The patch that this binder covers is mostly beta strand, bordered by a short helix and several loops, including the one at the start of the target's chain. It offers a mix of aromatic, aliphatic and charged side chains. The target is a BrnT family toxin from Hyphomicrobiales, possibly one domain of it, and the binder is a 67-residue minibinder with three helices.

Target sequence: MQHKYTWDEPKRVSNIEKHGIDFQDAVEVFSDPDALSFRSSAEHNEDRYLTIGRCNGRVITVVFTWRDEAIRLISARAARKEERQRYGP

Starting binder: SKEIEEEILAKVKRLERIFKEMAKKGSSPEEIKKVLREFKKKMFKEYGPFAIIAFPDVDAIFASAVQ

Structure prediction before any mutation:
């Protein structure tokens, strides 16, 4: 099965500027077998998901939605203290 | 696709049964977590990122089994 990740390009650029994380790298969390995933509150009439996982040796949090049989990334940031604690060492 | 979702759901149900049996036999949370990791690896290998739709459910099943 072929993988599909999508995002808004201006959002990818702004995410690098704000958080230092490129969506192209952030997708690595989806291959992390220790990642934790949650359903988040719905916004704009669609469910959002949150995955806490490792990317380039750091624990990050990726917010995404499932749309058109693809993962659409919304944001990627360093994990908060509480999120790192849930992820574990 | 609906076919793939049904396959994933069936595999999630099998995992839940495995966790219940492991807990019943006194398996440690660490042993159960190892099985969870291998399950996620296999799911991602077989279904790619589509498998992630099931991961909130399997994480909840794990948490329940180790309570």
């Amino acid at each position: 099965m072929q993988h599909k990740y999508t995002w808004d390009e201006p959002k990818r650029v702004s995410n690098i500027e704000k958080h230092g994380i490129d969506f192209q790298d952030a997708v690595e969390v989806f291959s992390d077998p220790d990642a934790l995933s949650f359903r988040s509150s719905a916004e704009h009439n669609e469910d959002r998901y949150l995955t806490i996982g490792r990317c380039n040796g750091r624990v990050i949090t990726v917010v995404f939605t499932w749309r058109d049989e693809a993962i659409r990334l919304i944001s990627a940031r360093a994990a908060r203290k509480e999120e790192r604690q849930r992820y574990g060492p | 696709s609906k076919e793939i979702e049904e396959e994933i759901l069936a595999k999630v149900k099998r995992l839940e049964r495995i966790f219940k049996e492991m807990a019943k036999k006194g398996s440690s949370p660490e042993e159960i977590k190892k099985v969870l990791r291998e399950f996620k690896k296999k799911m991602f290998k077989e279904y790619g990122p589509f498998a992630i739709i099931a991961f909130p459910d399997v994480d909840a099943i794990f948490a329940s089994a180790v309570q």

The structures here are models, and every verdict on binding is a prediction drawn from them, with nothing measured. Each design is made from the best one so far, called the reference, and compared with it. The first reference is the starting binder, which the modelling cannot place on the target with confidence.

What happens with F44H + P56Q? A phenylalanine in the binder's second helix becomes histidine, and a proline in its third becomes glutamine. Neither old residue has known contacts, since the start has no reliable placement.

Result: The design is a poorer predicted binder, and both substitutions are dropped. Its position on the target is still uncertain, so there are no contacts to explain the decline or assign it to either change.

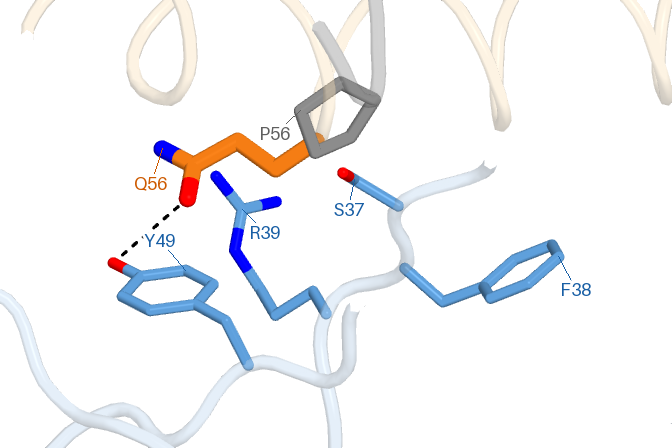
P56Q near target S37, F38, R39 and Y49, with the old side chain in gray, the new one in orange and the target's residues in blue. These views use one predicted model apiece and draw its polar contacts as dashes; the description keeps to bonds found in a majority of the models.

How does I53P + A60Q fare? Both positions lie in the binder's third helix, again with no known contacts. A branched isoleucine becomes a rigid proline, and a small alanine becomes a polar glutamine.

Result: The design is predicted to bind far more tightly and becomes the reference. It now docks convincingly, with P53 against target Y49 and W66 and a backbone hydrogen bond to target R39. Q60 has no lasting contact. Proline rings often sit well against aromatic side chains, which makes P53 the likelier cause, though this pair alone cannot separate the two.

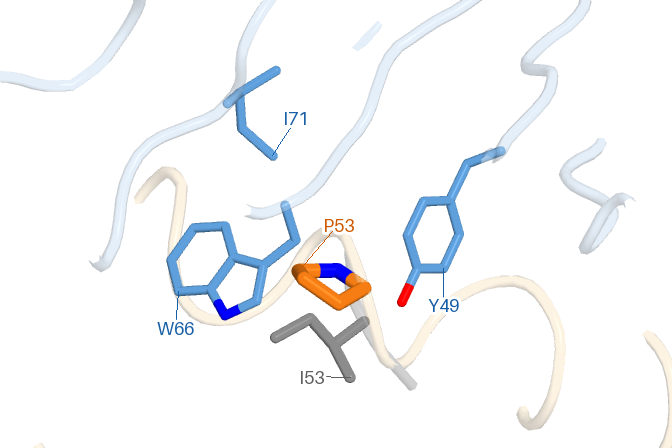
I53P beside target Y49, W66 and I71.

What does P56A do? In the new reference, this third-helix proline rests against target S37, F38, R39 and Y49.

Result: Predicted affinity increases, and A56 is carried forward. The alanine touches S37, F38 and Y49, while binder I52 picks up target Y5. The gain comes even though P53 loses its hydrogen bond to R39 and binder E5 moves near the similarly charged target E69. Alanine restores the backbone NH that proline lacks, so it may let the helix settle while remaining small enough to lie close to the strand.

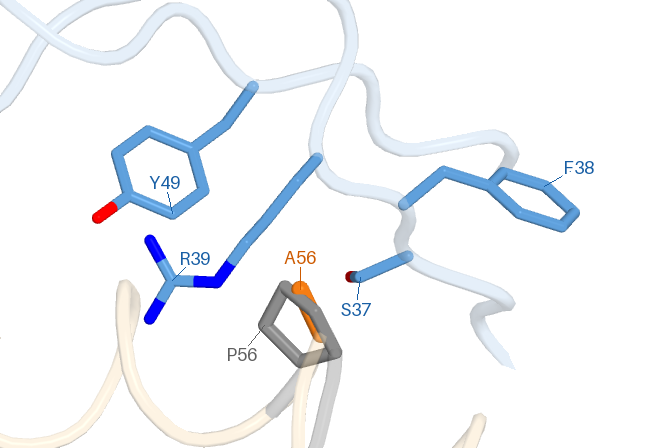
P56A beside target S37, F38, R39 and Y49.

What about I32L + V66T? Binder I32 is in the second helix and V66 is near the end of the third. Neither keeps in contact with the target.

Result: The pair is predicted to be harmless but no help, and the reference stays. The new residues also remain clear of the target, which probably explains why reshaping one side chain and adding a hydroxyl to the other matters so little.

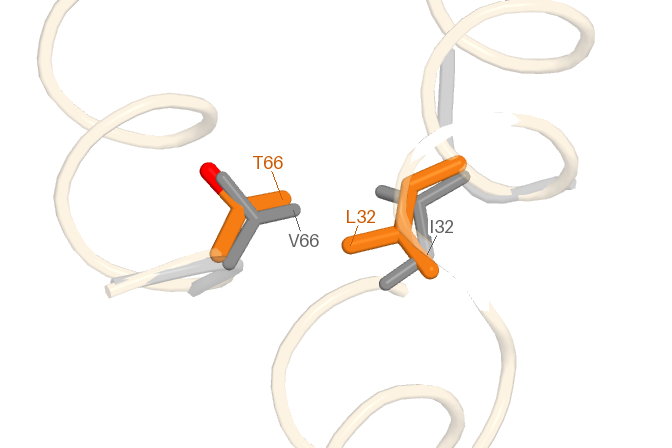
I32L and V66T, with no target residue close enough to draw.

Does A63S change anything? It adds a hydroxyl to a third-helix alanine that has no regular partner on the target.

Result: Predicted affinity is about the same, and A63 stays. The serine finds no partner there either.

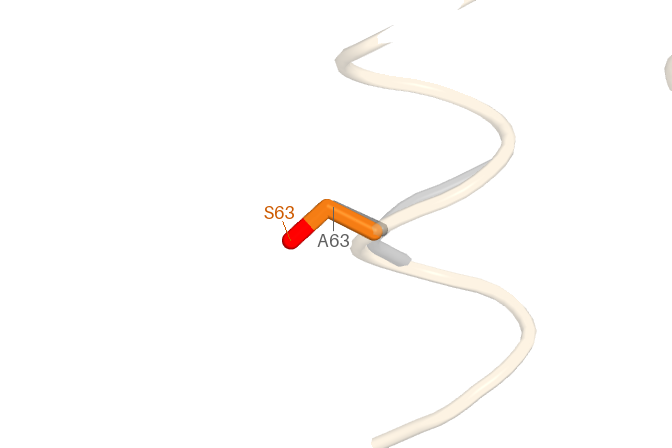
A63S, with no target residue near enough to show.

What is the effect of K33R? This lysine in the binder's second helix makes no sustained contact with the target, and arginine preserves its positive charge.

Result: The design is predicted to bind about as tightly as the reference and is not kept. Arginine can form more hydrogen bonds than lysine, but it forms no lasting ones with the target from here.

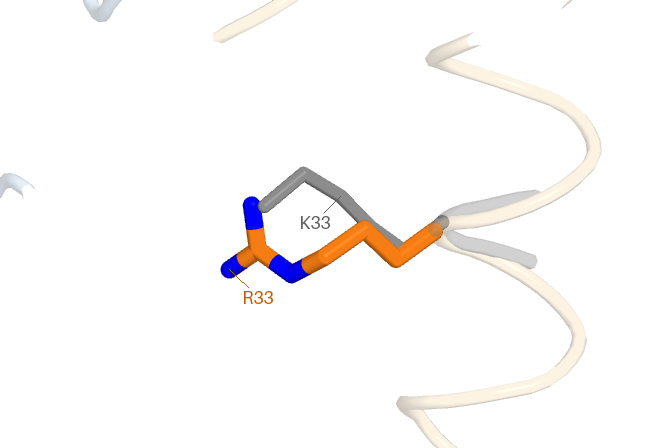
K33R, with no target residue within drawing range.

How does P49R turn out? This proline, early in the binder's third helix, leans on K4 and Y5 near the beginning of the target chain.

Result: The design is a better predicted binder and takes over as the reference. R49 still touches target K4, trades Y5 for W66, and hydrogen bonds to the backbone of target E69. Binder I52 also lets go of Y5. Arginine's reach probably helps: its long side chain can lie against tryptophan while its tip donates a hydrogen bond, something proline cannot do.

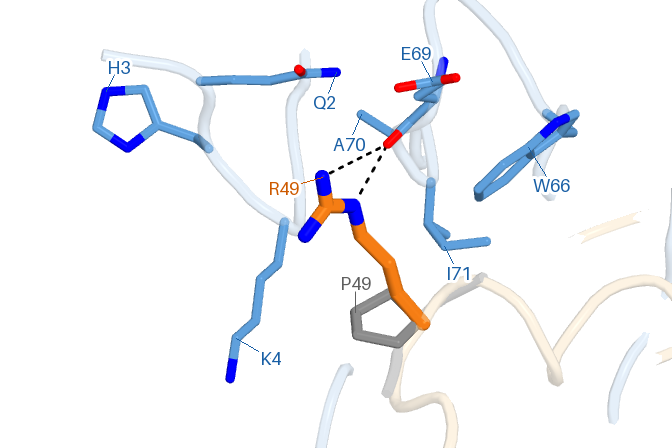
P49R among target residues including K4, W66, E69 and I71.

What follows from F50M? The neighbouring phenylalanine in the third helix sits against target W66 and E69. Methionine is also hydrophobic, but flexible and without a ring.

Result: Predicted affinity decreases, so F50 stays. M50 touches the same two residues, and binder I52 regains target Y5. However, binder R49 loses target W66, P53 loses I71, and A56 loses R39, which it touches in the current reference. The rigid ring seems to help hold this whole stretch of helix in position.

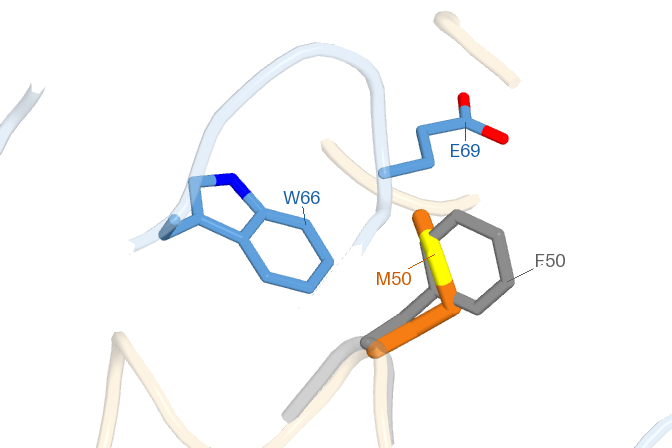
F50M beside target W66 and E69.

What happens with P53I? This restores the starting isoleucine at a position where the proline now nestles among target Y49, W66 and I71.

Result: The design is predicted to bind far more weakly and is set aside. The modelling can no longer place it reliably, even with Q60, A56 and R49 present. This single substitution shows how much the predicted interface depends on P53. Isoleucine is hydrophobic too, so proline's compact shape or its restraint on the backbone is probably what counts.

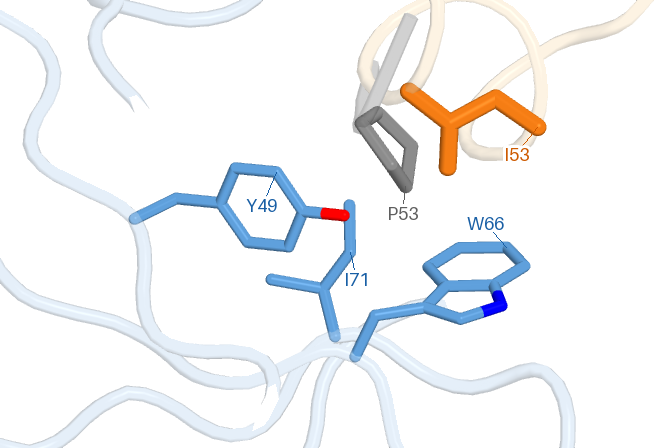
P53I with target Y49, W66 and I71.

How does A63S behave now that the reference carries R49? The third-helix alanine still has no consistent contact with the target.

Result: Once again the substitution is predicted to be harmless, with no gain, and it is not adopted. S63 stays out of the interface in this background too.

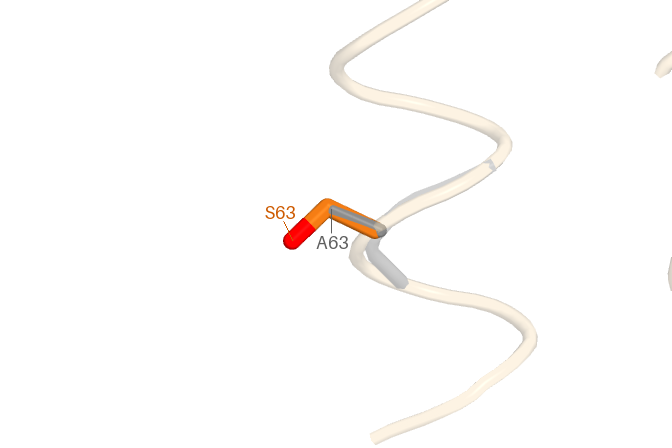
A63S, again with no target residue close enough to draw.

What comes of R14A + K33R? The first removes a positive charge from the binder's first helix, and the second repeats the swap in its second helix. Neither old residue engages the target steadily.

Result: Predicted affinity barely moves, and the reference stands. Neither replacement gains a contact. Since K33R was neutral alone, the long charged side chain at position 14 also appears dispensable.

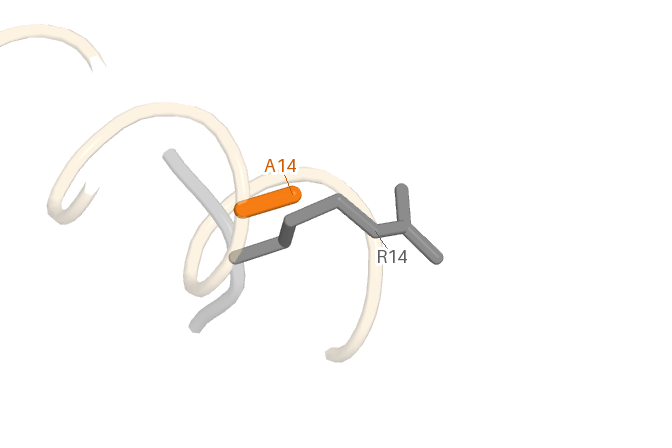
R14A, with no target residue near enough to show.

What does R37Y do? This arginine in the binder's second helix lies against target loop residues P33 and D34 and forms a salt bridge with D34.

Result: The substitution is predicted to be harmful, so R37 is retained. Tyrosine still touches both loop residues, but it is uncharged and the salt bridge disappears. Covering this patch is apparently worth less than complementing its charge.

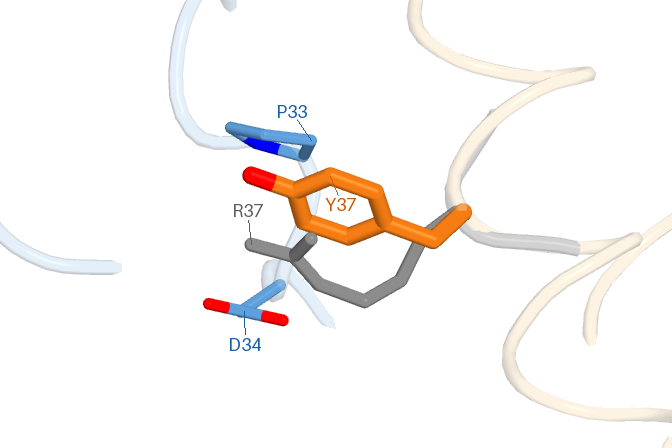
R37Y beside target P33 and D34.

How does R49L + D57S compare? Both are in the binder's third helix. R49 touches target K4 and W66 and hydrogen bonds to the E69 backbone, while D57 forms a salt bridge with target R39.

Result: The design is predicted to bind more weakly, and neither change is kept. L49 touches target H3, K4, Y5 and I71 but gives up W66 and the hydrogen bond. S57 has no lasting contact, and binder P53 loses target I71. Either missing polar interaction could account for the decline, and the pair does not tell them apart.

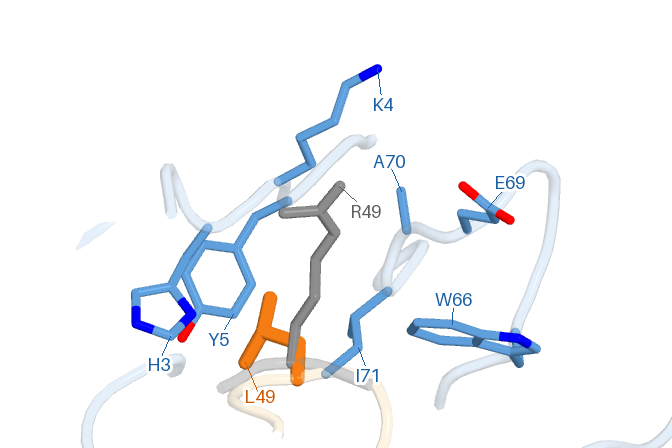
R49L among target residues including H3, K4, Y5, W66, E69 and I71.

What about A54I? It puts a larger hydrophobic side chain right after binder P53, in place of an alanine with no steady hold on the target.

Result: The design is an about equal predicted binder, and the reference is unchanged. I54 does not engage the target either, so its extra bulk seems to go unused. Binder A56 loses its contact with target Y49 at no evident cost.

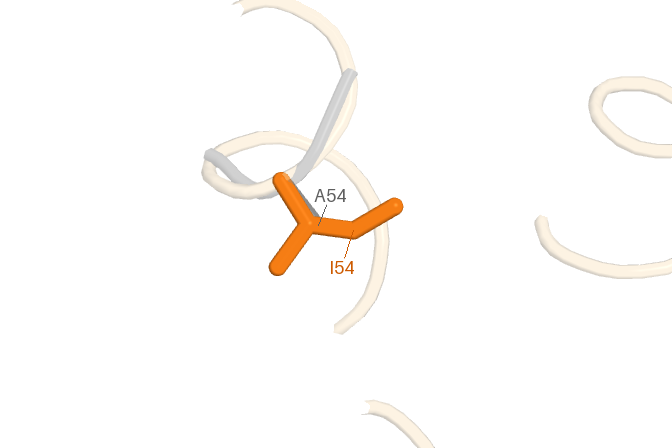
A54I, with no target residue within drawing range.

What happens with R49L + A65L? Leucine again replaces the arginine that reaches target K4, W66 and the E69 backbone. This time it is paired with a change late in the third helix, where A65 has no regular target contact.

Result: Predicted affinity decreases sharply, and the design is discarded. L49 again lies against target H3, K4, Y5 and I71, while L65 stays off the target. Binder P53 loses target I71, and A56 loses R39. That both L49 designs decline suggests leucine is a poor stand-in for arginine here. R49L is never tested alone, though, and the contacts do not clearly explain why this drop is larger.

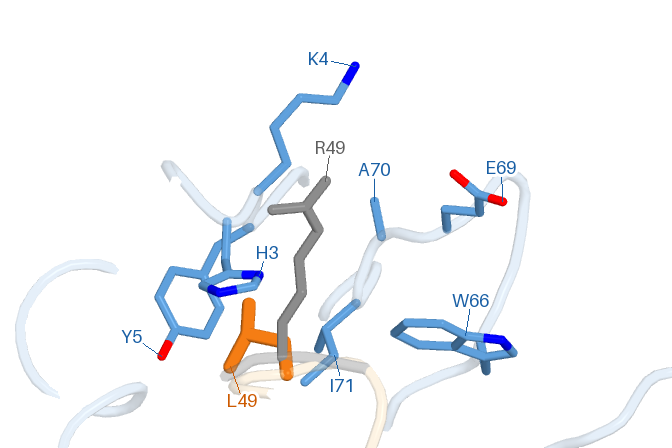
R49L with nearby target residues including H3, K4, Y5, W66, E69 and I71.

What is the effect of S1W + K40E? Binder S1, in the loop that begins the chain, makes a backbone hydrogen bond to target E69. K40, in the second helix, hydrogen bonds to the backbone of target A35.

Result: The design is a far poorer predicted binder and is not kept. It has no trustworthy placement, so its contacts cannot be read. Glutamate cannot donate lysine's hydrogen bond and may be repelled by target D34 nearby, while tryptophan may crowd the tip of the chain. Either or both could be responsible.

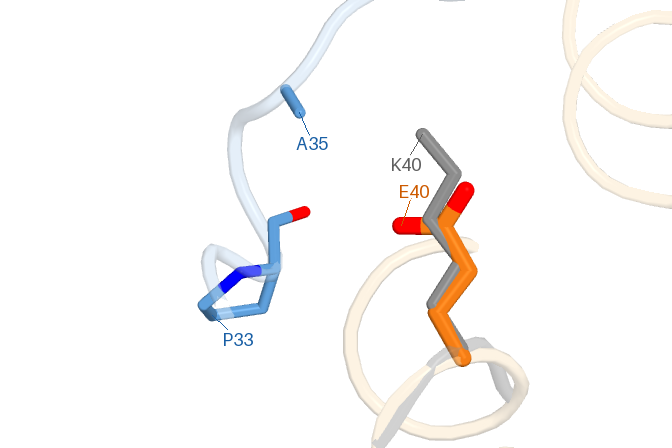
K40E, laid onto the earlier design's pose, near target P33 and A35.

The best design overall carries P49R + I53P + P56A + A60Q. It has a confidently modelled interface and is predicted to bind far more tightly than the start.

Final binder: SKEIEEEILAKVKRLERIFKEMAKKGSSPEEIKKVLREFKKKMFKEYGRFAIPAFADVDQIFASAVQ

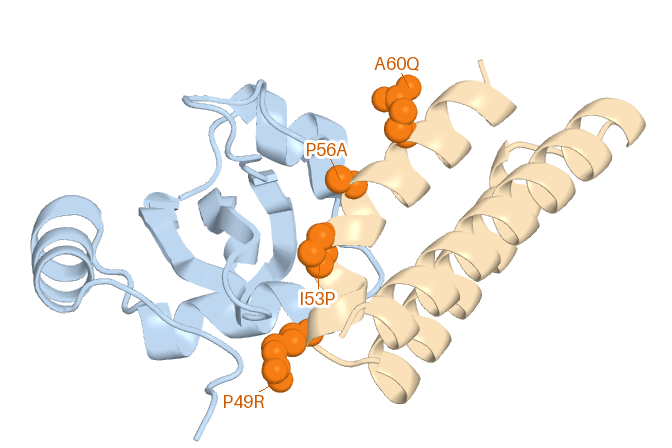
The whole final complex, with the target in pale blue, the binder in pale orange and the side chains that differ from the start as orange spheres.

The predictions favor a binder whose third helix fits closely against the target's strands. They most clearly want proline at binder position 53, among target Y49, W66 and I71. Around it they favor a small alanine at 56 against target S37 through R39, an aromatic ring at 50 against W66, and an arginine at 49 that reaches both W66 and the E69 backbone. In the final model, binder I52 adds hydrophobic contact with target F30, F64 and I71, and F44 covers F30 and S31, though neither is tested alone.

Polar contacts surround this core. The best supported is a positive charge at binder position 37, facing target D34. The model also pairs binder D57 with target R39, K40 with the A35 backbone, D59 with the S37 backbone, E5 with W66, and S1 with E69, although their individual worth is unknown.

The predictions argue against isoleucine at 53, proline at 49 or 56, methionine at 50 and tyrosine at 37. With less certainty, they also discourage leucine at 49, serine at 57, glutamate at 40 and tryptophan at 1. The substitutions tried at binder positions 14, 32, 33, 54, 63 and 66 make little predicted difference, so the interface is better served by matching shape and charge where the two proteins meet.